# Redesigning an antibody against a Gallibacterium tail protein

The target is a tail protein from Gallibacterium, or possibly one domain of it: MTKVKTDNQKTVTLTTKIKRGENTITDIVINKPNVFALKGLKLVDVLNVDVDAITKLLPRVTSPALTEMEIKSLDIVDFTELATSVITFFIKPDQLETA

The starting binder is an antibody Fv: VH: EVQLQQSGPELVKPGASVKMSCKASGYDFTIWIMHWVKQKPGQGLEWIGYIFAYEDDIKYNEKFKGKATLTSDKSSSTAYMELSSLTSEDSAVYYCARGPPFYYWGQGTLVTVSA VL: DIVMTQSPATLSVTPGDRVSLSCRASQSVYPHLHWYRQKSHESPRLLIKYISKSVSGIPSRFSGSGSGSDFTLSINSVEPEDVGVYYCQNSYSGKVTFGSGTKLEIK

Co-folded model of the target and the binder:
Amino acid sequence: MTKVKTDNQKTVTLTTKIKRGENTITDIVINKPNVFALKGLKLVDVLNVDVDAITKLLPRVTSPALTEMEIKSLDIVDFTELATSVITFFIKPDQLETA
Amino acid sequence: EVQLQQSGPELVKPGASVKMSCKASGYDFTIWIMHWVKQKPGQGLEWIGYIFAYEDDIKYNEKFKGKATLTSDKSSSTAYMELSSLTSEDSAVYYCARGPPFYYWGQGTLVTVSA
Amino acid sequence: DIVMTQSPATLSVTPGDRVSLSCRASQSVYPHLHWYRQKSHESPRLLIKYISKSVSGIPSRFSGSGSGSDFTLSINSVEPEDVGVYYCQNSYSGKVTFGSGTKLEIK
Repeated sequence: MTKVKTDNQKTVTLTTKIKRGENTITDIVINKPNVFALKGLKLVDVLNVDVDAITKLLPRVTSPALTEMEIKSLDIVDFTELATSVITFFIKPDQLETA
Repeated sequence: EVQLQQSGPELVKPGASVKMSCKASGYDFTIWIMHWVKQKPGQGLEWIGYIFAYEDDIKYNEKFKGKATLTSDKSSSTAYMELSSLTSEDSAVYYCARGPPFYYWGQGTLVTVSA
Repeated sequence: DIVMTQSPATLSVTPGDRVSLSCRASQSVYPHLHWYRQKSHESPRLLIKYISKSVSGIPSRFSGSGSGSDFTLSINSVEPEDVGVYYCQNSYSGKVTFGSGTKLEIK
């Protein structure tokens, strides 16, 4: 479930927890992408929810920072929630629902 | 409110070209991707390509390379599609749509190619 | 290229019926699967995005499910206004493909 909190952050609660040793990760904070987060990526690919582009972007903008391997192993519902939540930072608030 | 207003119907002869428009309003035209879709009478939807004005990025379905040419004008928030060397197989309704997912569609432009 | 196969081609139903429309992709289209309805003489209308996400303004009787390459649009109680052609649509590497369509008719 995605909650819109601030212009610079959004929190996504995963439906399938990520394990890191003895720890589990349930909540992911997505930070608004800056110029460095988009390095080597085309905005069109991000807006198209291209899996390769999103997999490269998410590690740069998540807290805790997810690895590409963790992202590739996500449940489809969780991947989609993370991807669509990132995209909302590129869209004016009155257009968010149609992204 | 978001609107995609397409140009009116075209009746054209084989071998000619036609250029149609899709005028966008109610949103920032440059940061949303505009697609074009063909639908022959009584048939399904066929993707032609897209144009993304922010990066000047254009992609075509291979089937339509050489047939369709996509352009845009940022100052008028208008996307254009030109179809060349028209044949009866080009007779269809042509839609512009913003997405994907395609939440907003134009009303369609009917092209009729008749000798 | 990805082939999108929809079945059945035509479905004749009675108002109140629960129906399921099938869409199969020739390969995984994760997560890019959206559903549209097109009524006669109208543009398509988005019903479900990203396999199962709801769309504002769409009646709750419409739901989507599926994974990998097999997807279903469900209508839990068909209404007369649901007559039309239903299309699934994917995206892969910026390319878009529509399914062949399922025509929903009222008996």

At the site, the heavy chain meets the target around K42, L43, V44 and L47, the light chain covers V49 and the helical residues I76 to T84, and both reach the target's C-terminal end. Numbering is sequential along each chain. Binder residues carry a chain label, and unlabelled residues belong to the target.

All structures and outcomes here come from computation, not experiment. Each candidate is built from the best design so far, the incumbent, and compared with it.

## Heavy-chain I31P, Y50T and Y103V

If these replacements were made, would binding suffer? Yes, it is predicted to suffer.

In the incumbent, heavy-chain I31 grazes L47 and F90, heavy-chain Y50 packs against V44, and heavy-chain Y103 against T98. Shrinking both tyrosines may remove useful surface, and proline may constrain the loop. The candidate has no reliable modelled pose, so the cause stays open.

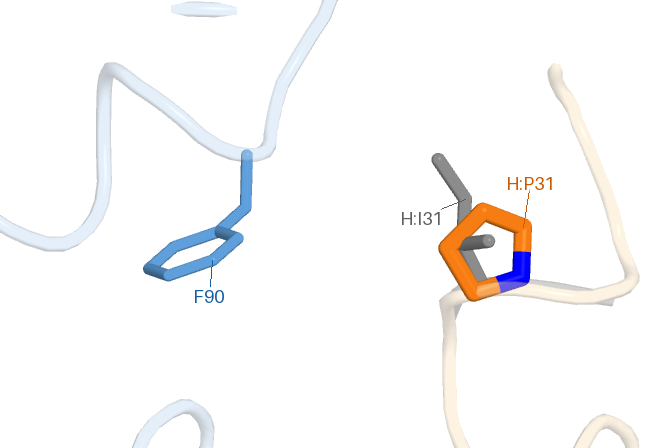
Heavy-chain I31P near F90, overlaid on the earlier pose, with the old side chain gray, the new one orange and target residues blue. Dashes in these pictures mark polar contacts in a single prediction; the text follows the consensus of the predictions, so the two can differ.

## Heavy-chain R98F and Y104K, light-chain Y50K

Would this candidate lose its grip on the target? Yes, its predicted grip loosens.

Heavy-chain R98 hydrogen-bonds to Q95 and T98, which a phenylalanine side chain cannot do. Heavy-chain Y104 rests on T98, and light-chain Y50 on V49, T80 and T84. Flexible, charged lysines are plausibly poor substitutes for those rings, though no dependable pose emerges to show it.

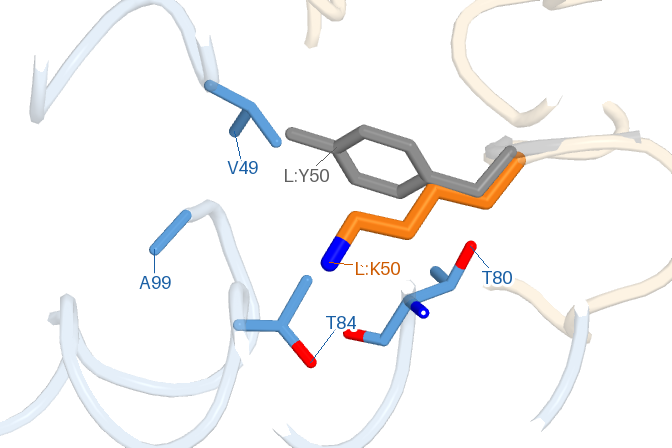
Light-chain Y50K overlaid on the earlier pose, with V49, T80, T84 and A99.

## Heavy-chain I33F, D57S and Y104N

Suppose these were introduced. What would happen to binding? It would probably weaken, by the prediction.

Heavy-chain I33 fits against V44, where a ring might be crowded. The other replacements give up heavy-chain D57's salt bridge to K42 and the heavy-chain Y104 ring beside T98. With the pose uncertain, none can be singled out.

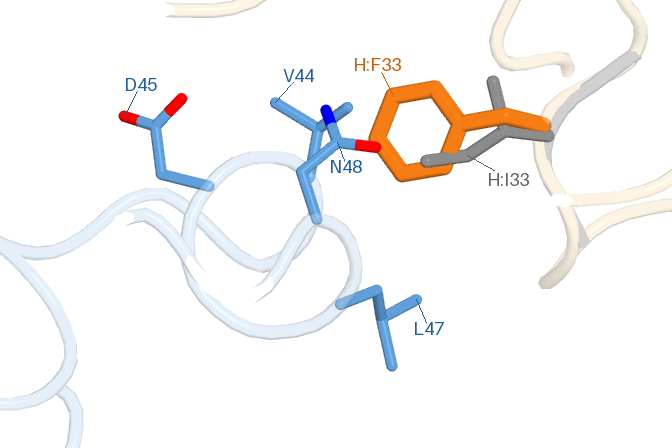
Heavy-chain I33F overlaid on the earlier pose, with V44, D45, L47 and N48.

## Heavy-chain F52Y and Y104R

Does this candidate lose affinity? Yes, affinity is predicted to fall.

Heavy-chain F52 sits against the hydrophobic L43, V44 and L47, where an added hydroxyl might lack a partner. Arginine at heavy-chain 104 puts a charge where a ring meets T98. Either could matter, but the model finds no convincing pose.

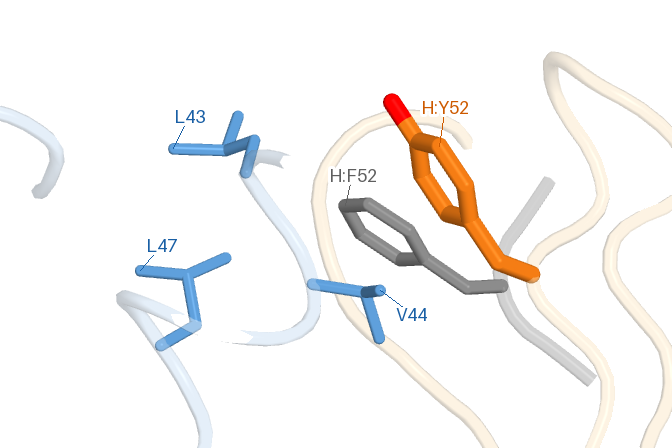
Heavy-chain F52Y overlaid on the earlier pose, with L43, V44 and L47.

## Heavy-chain E55D and light-chain Y50W

If both were made, would binding suffer? Yes, the model expects it to.

Heavy-chain E55 lies against K42 and L43 and hydrogen-bonds to the backbone of L43 and V44. Aspartate keeps the charge but may fall short of those partners. Tryptophan may fit less well than light-chain Y50 among V49, T80 and T84. Both ideas are tentative, since the pose is unresolved.

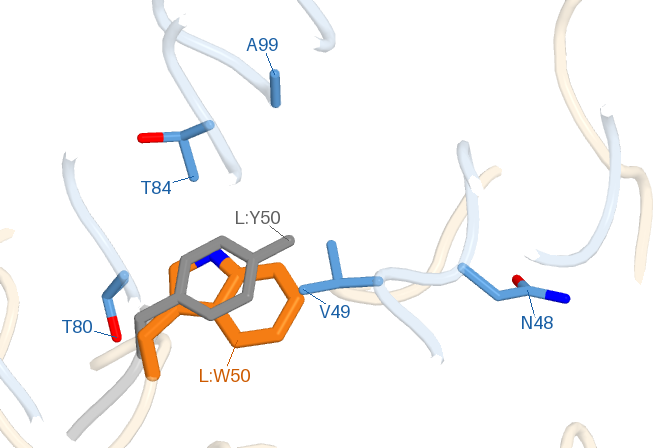
Light-chain Y50W with N48, V49, T80, T84 and A99.

## Heavy-chain I31M and Y103A, light-chain P31L

Would this candidate lose its grip? No, its predicted grip tightens, and it becomes the incumbent, with all three replacements carried forward.

Light-chain P31 contacts I76 and F79. Leucine keeps those and adds V49 and T80, apparently filling a largely hydrophobic patch better. Heavy-chain M31 brushes L43 as well as L47 and F90, while heavy-chain A103 retains only a faint contact with T98. Heavy-chain W32 also gains a hydrogen bond to Q95. The leucine is an attractive explanation, but the credit is shared.

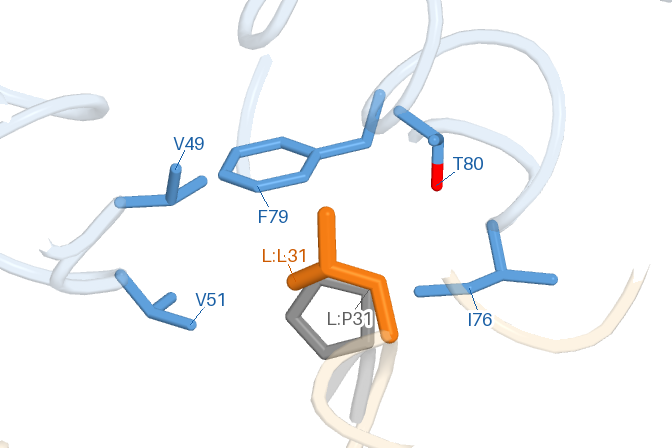
Light-chain P31L with V49, V51, I76, F79 and T80.

## Heavy-chain F52Y, light-chain V55I and G94S

Suppose these were introduced. What would happen to binding? It is predicted to weaken sharply, with no trustworthy pose.

Light-chain V55 and G94 only skim E97 and N48, respectively, though enlarging them could disturb their loops. Heavy-chain F52Y again brings a hydroxyl toward L43, V44 and L47. Its presence in another weaker candidate makes it suspect, without proving it responsible.

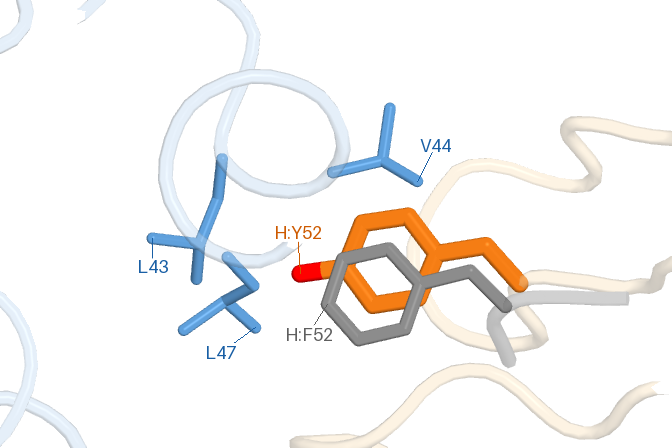
Heavy-chain F52Y overlaid on the earlier pose, with L43, V44 and L47.

## Heavy-chain G26T and W32G

Does this candidate lose affinity? No, it gains a great deal of predicted affinity, and both replacements pass into the new incumbent.

Heavy-chain W32 packs against I91 and Q95 and hydrogen-bonds to Q95, whereas glycine hardly reaches Q95. Yet heavy-chain position 26 goes from a backbone hydrogen bond with Q95 to bonding with both D94 and Q95. Heavy-chain V2 now forms a backbone-to-backbone hydrogen bond with D94 and leans on Q95, and heavy-chain D28 meets K92.

Removing the bulky ring may let this target loop settle against the heavy chain, where threonine offers a hydroxyl. A large side chain with many contacts can still stand in the way of a better arrangement.

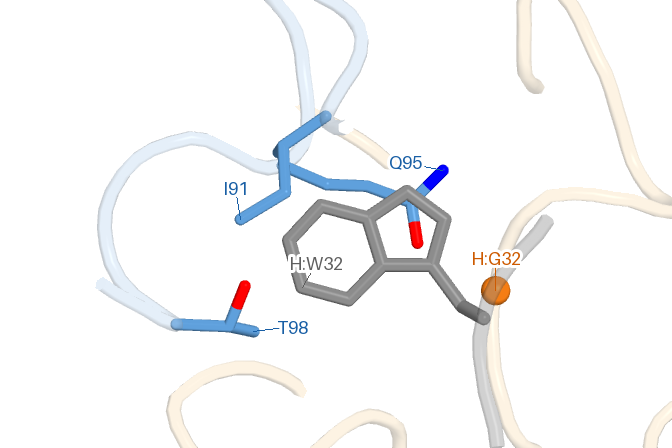
Heavy-chain W32G with I91, Q95 and T98.

## Light-chain Y30E, V55A and Y92K

If these were made, would binding suffer? No, predicted binding improves, and the incumbent takes on all three.

Light-chain Y30 by now only grazes I76, while glutamate packs against V51, presumably through its carbon stem. Light-chain position 55 stays marginal to E97, and light-chain position 92 has no lasting target contact before or after. Light-chain S56 gains packing with E97, but heavy-chain Y104 loses a hydrogen bond to the L96 backbone. These small shifts do not clearly explain the gain.

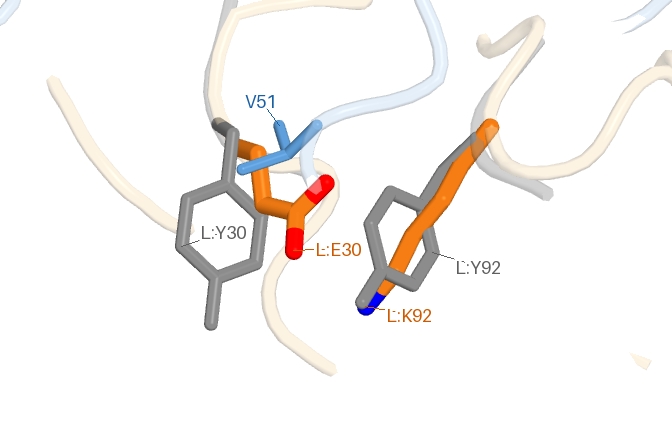
Light-chain Y30E and Y92K, with V51 drawn from the target.

## Heavy-chain M31F, light-chain L31M and K53Q

Would this candidate lose its grip? Yes, the modelled grip loosens.

Heavy-chain M31 now packs against L43 and F90, but phenylalanine keeps only L43. Methionine at light-chain 31 trades V49 for V51. Neutral glutamine cannot preserve light-chain K53's salt bridge to E81, and just brushes T80, E81 and T84. Hydrogen bonds from heavy-chain V2 and T26 to the D94–Q95 loop vanish too, so the cost may be spread widely.

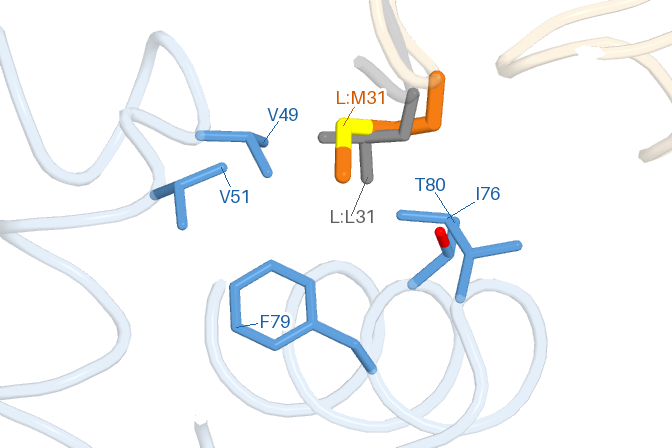
Light-chain L31M with V49, V51, I76, F79 and T80.

## Light-chain L31F, Y50K and S56R

Suppose these were introduced. What would happen to binding? It is expected to weaken greatly.

Light-chain L31 and Y50 together cover V49 and the helix face from I76 to T84. A rigid ring at the first position and a charge at the second may spoil that fit. Arginine might seem suited to E97, but light-chain S56 already packs there and bonds through its backbone. No reliable pose is available to separate these effects.

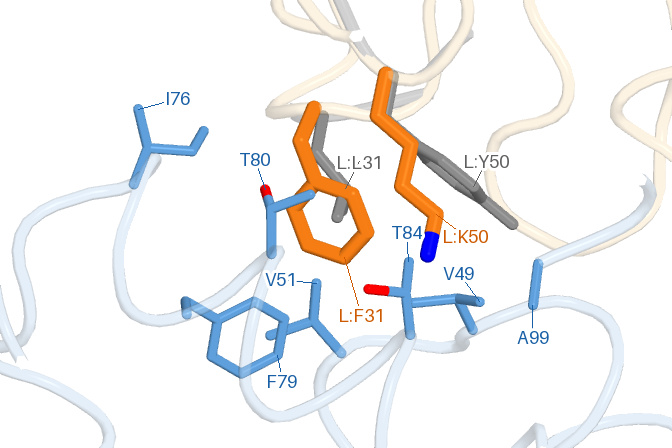
Light-chain Y50K and L31F overlaid on the earlier pose, with V49, V51, I76, F79, T80, T84 and A99.

## Heavy-chain D57A and light-chain V29I

Does this candidate lose affinity? No, predicted affinity is about the same, and the incumbent stays.

Alanine removes heavy-chain D57's salt bridge to K42, while light-chain position 29 makes no steady target contact in either form. The bridge therefore seems dispensable, perhaps because water competes for both charges, unless the isoleucine compensates indirectly.

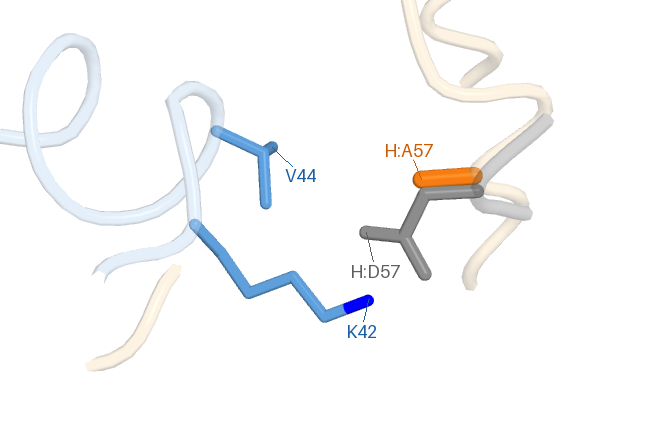
Heavy-chain D57A with K42 and V44.

## Heavy-chain F52L and Y54A, light-chain E30W

If these were made, would binding suffer? Yes, predicted binding suffers badly.

Leucine at heavy-chain 52 still contacts L43, V44 and L47, but alanine gives up most of heavy-chain Y54's contact with L43. Tryptophan at light-chain 30 adds I76 and F79 to V51. The pose shifts, however, and heavy-chain V2 and T26 lose their bonds to D94, with heavy-chain V2 also leaving Q95. Extra packing on one side apparently fails to repay the losses elsewhere.

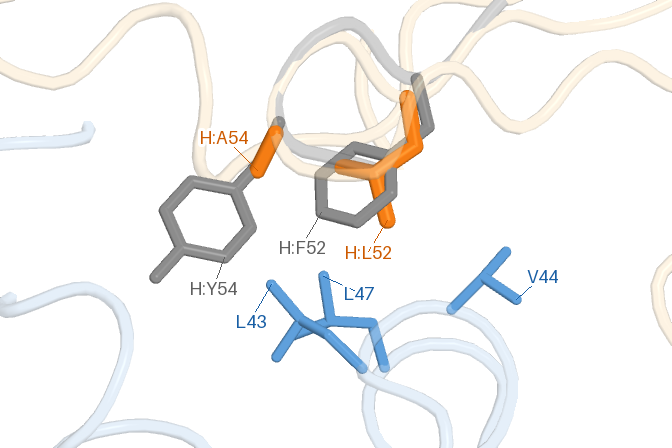
Heavy-chain F52L and Y54A with L43, V44 and L47.

## Heavy-chain Y27W and Y104N, light-chain Y50L

Would this candidate lose its grip? Yes, its computed grip loosens considerably.

Heavy-chain Y27 packs against K92 and bonds to D94 through its backbone, whereas tryptophan only skims K92. Heavy-chain Y104 now spans Q95, E97 and T98 and bonds to the E97 backbone, all of which asparagine loses. Leucine at light-chain 50 keeps T80 but drops V49 and T84. Heavy-chain V2 and T26 also release D94, and heavy-chain P101 leaves T98. The tyrosines' size and shape seem well matched to these surfaces.

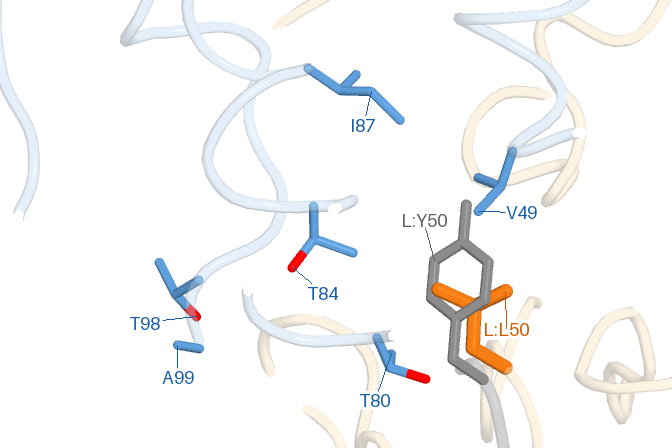
Light-chain Y50L with V49, T80, T84, I87, T98 and A99.

## Heavy-chain G32F and G99T, light-chain I51V

Suppose these were introduced. What would happen to binding? The prediction is a steep decline.

Phenylalanine at heavy-chain 32 packs against Q95, which glycine scarcely touches, and heavy-chain T26 and R98 gain contacts there too. But heavy-chain V2, T26 and Y27 all lose their bonds to D94, which fits the idea that bulk at this position obstructs the loop. Heavy-chain position 99 swaps a faint contact with T98 for faint ones with L47 and N48, and light-chain position 51 loses its slight touch on I76.

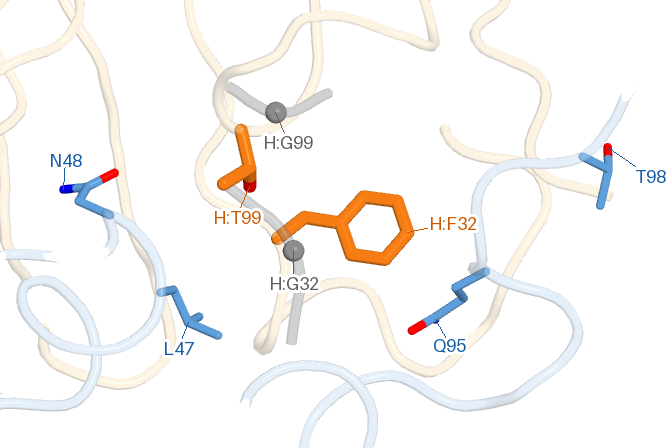
Heavy-chain G32F and G99T with L47, N48, Q95 and T98.

## Heavy-chain T26G and light-chain L31P

Does this candidate lose affinity? Yes, much predicted affinity is lost.

Both replacements restore starting residues. Glycine loses heavy-chain T26's hydrogen bonds to D94 and Q95, heavy-chain V2 and Y27 let go of D94, and heavy-chain Y27 leaves K92. Proline keeps only I76 from light-chain L31's patch, giving up V49, F79 and T80. Heavy-chain G32 is still present, so making room seems insufficient by itself, though the two reversions cannot be weighed separately.

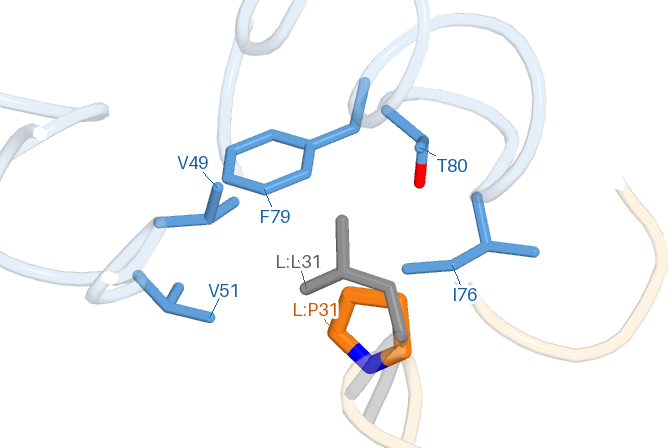
Light-chain L31P with V49, V51, I76, F79 and T80.

## The resulting design

The best design overall carries heavy-chain G26T, I31M, W32G and Y103A with light-chain Y30E, P31L, V55A and Y92K. It is predicted to bind far better than the start, with a confidently modelled interface.

Its sequence is: VH: EVQLQQSGPELVKPGASVKMSCKASTYDFTMGIMHWVKQKPGQGLEWIGYIFAYEDDIKYNEKFKGKATLTSDKSSSTAYMELSSLTSEDSAVYYCARGPPFAYWGQGTLVTVSA VL: DIVMTQSPATLSVTPGDRVSLSCRASQSVELHLHWYRQKSHESPRLLIKYISKSASGIPSRFSGSGSGSDFTLSINSVEPEDVGVYYCQNSKSGKVTFGSGTKLEIK

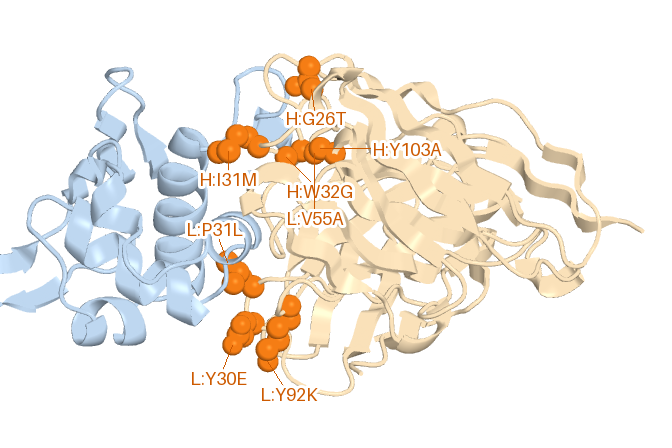
The whole final complex, with the target pale blue, the binder pale orange and side chains that differ from the start as orange spheres.

## What this target wants

The predictions favor close hydrogen bonding to D94 and Q95, through heavy-chain T26 and the backbones of heavy-chain V2 and Y27, with glycine leaving room at heavy-chain 32. Every candidate seen to lose bonds to D94 fares worse.

They also favor well-fitted hydrophobic side chains: light-chain L31 against V49, I76, F79 and T80, heavy-chain M31 against L43 and F90, and heavy-chain F52 and Y54 around L43. Tyrosine is preferred at light-chain 50 and heavy-chain 104, where every candidate with a substitute does worse.

Among polar contacts, heavy-chain E55 at the L43–V44 backbone, heavy-chain R98 at Q95, light-chain K49 at E97 and A99, and light-chain K53 at E81 look worth keeping, while heavy-chain D57's salt bridge appears optional.

The predictions discourage bulk at heavy-chain 32, a hydroxyl at heavy-chain 52, charges in place of those two tyrosines, and added packing that comes at the expense of D94. Because replacements were always tested in groups, each single-position preference remains an inference.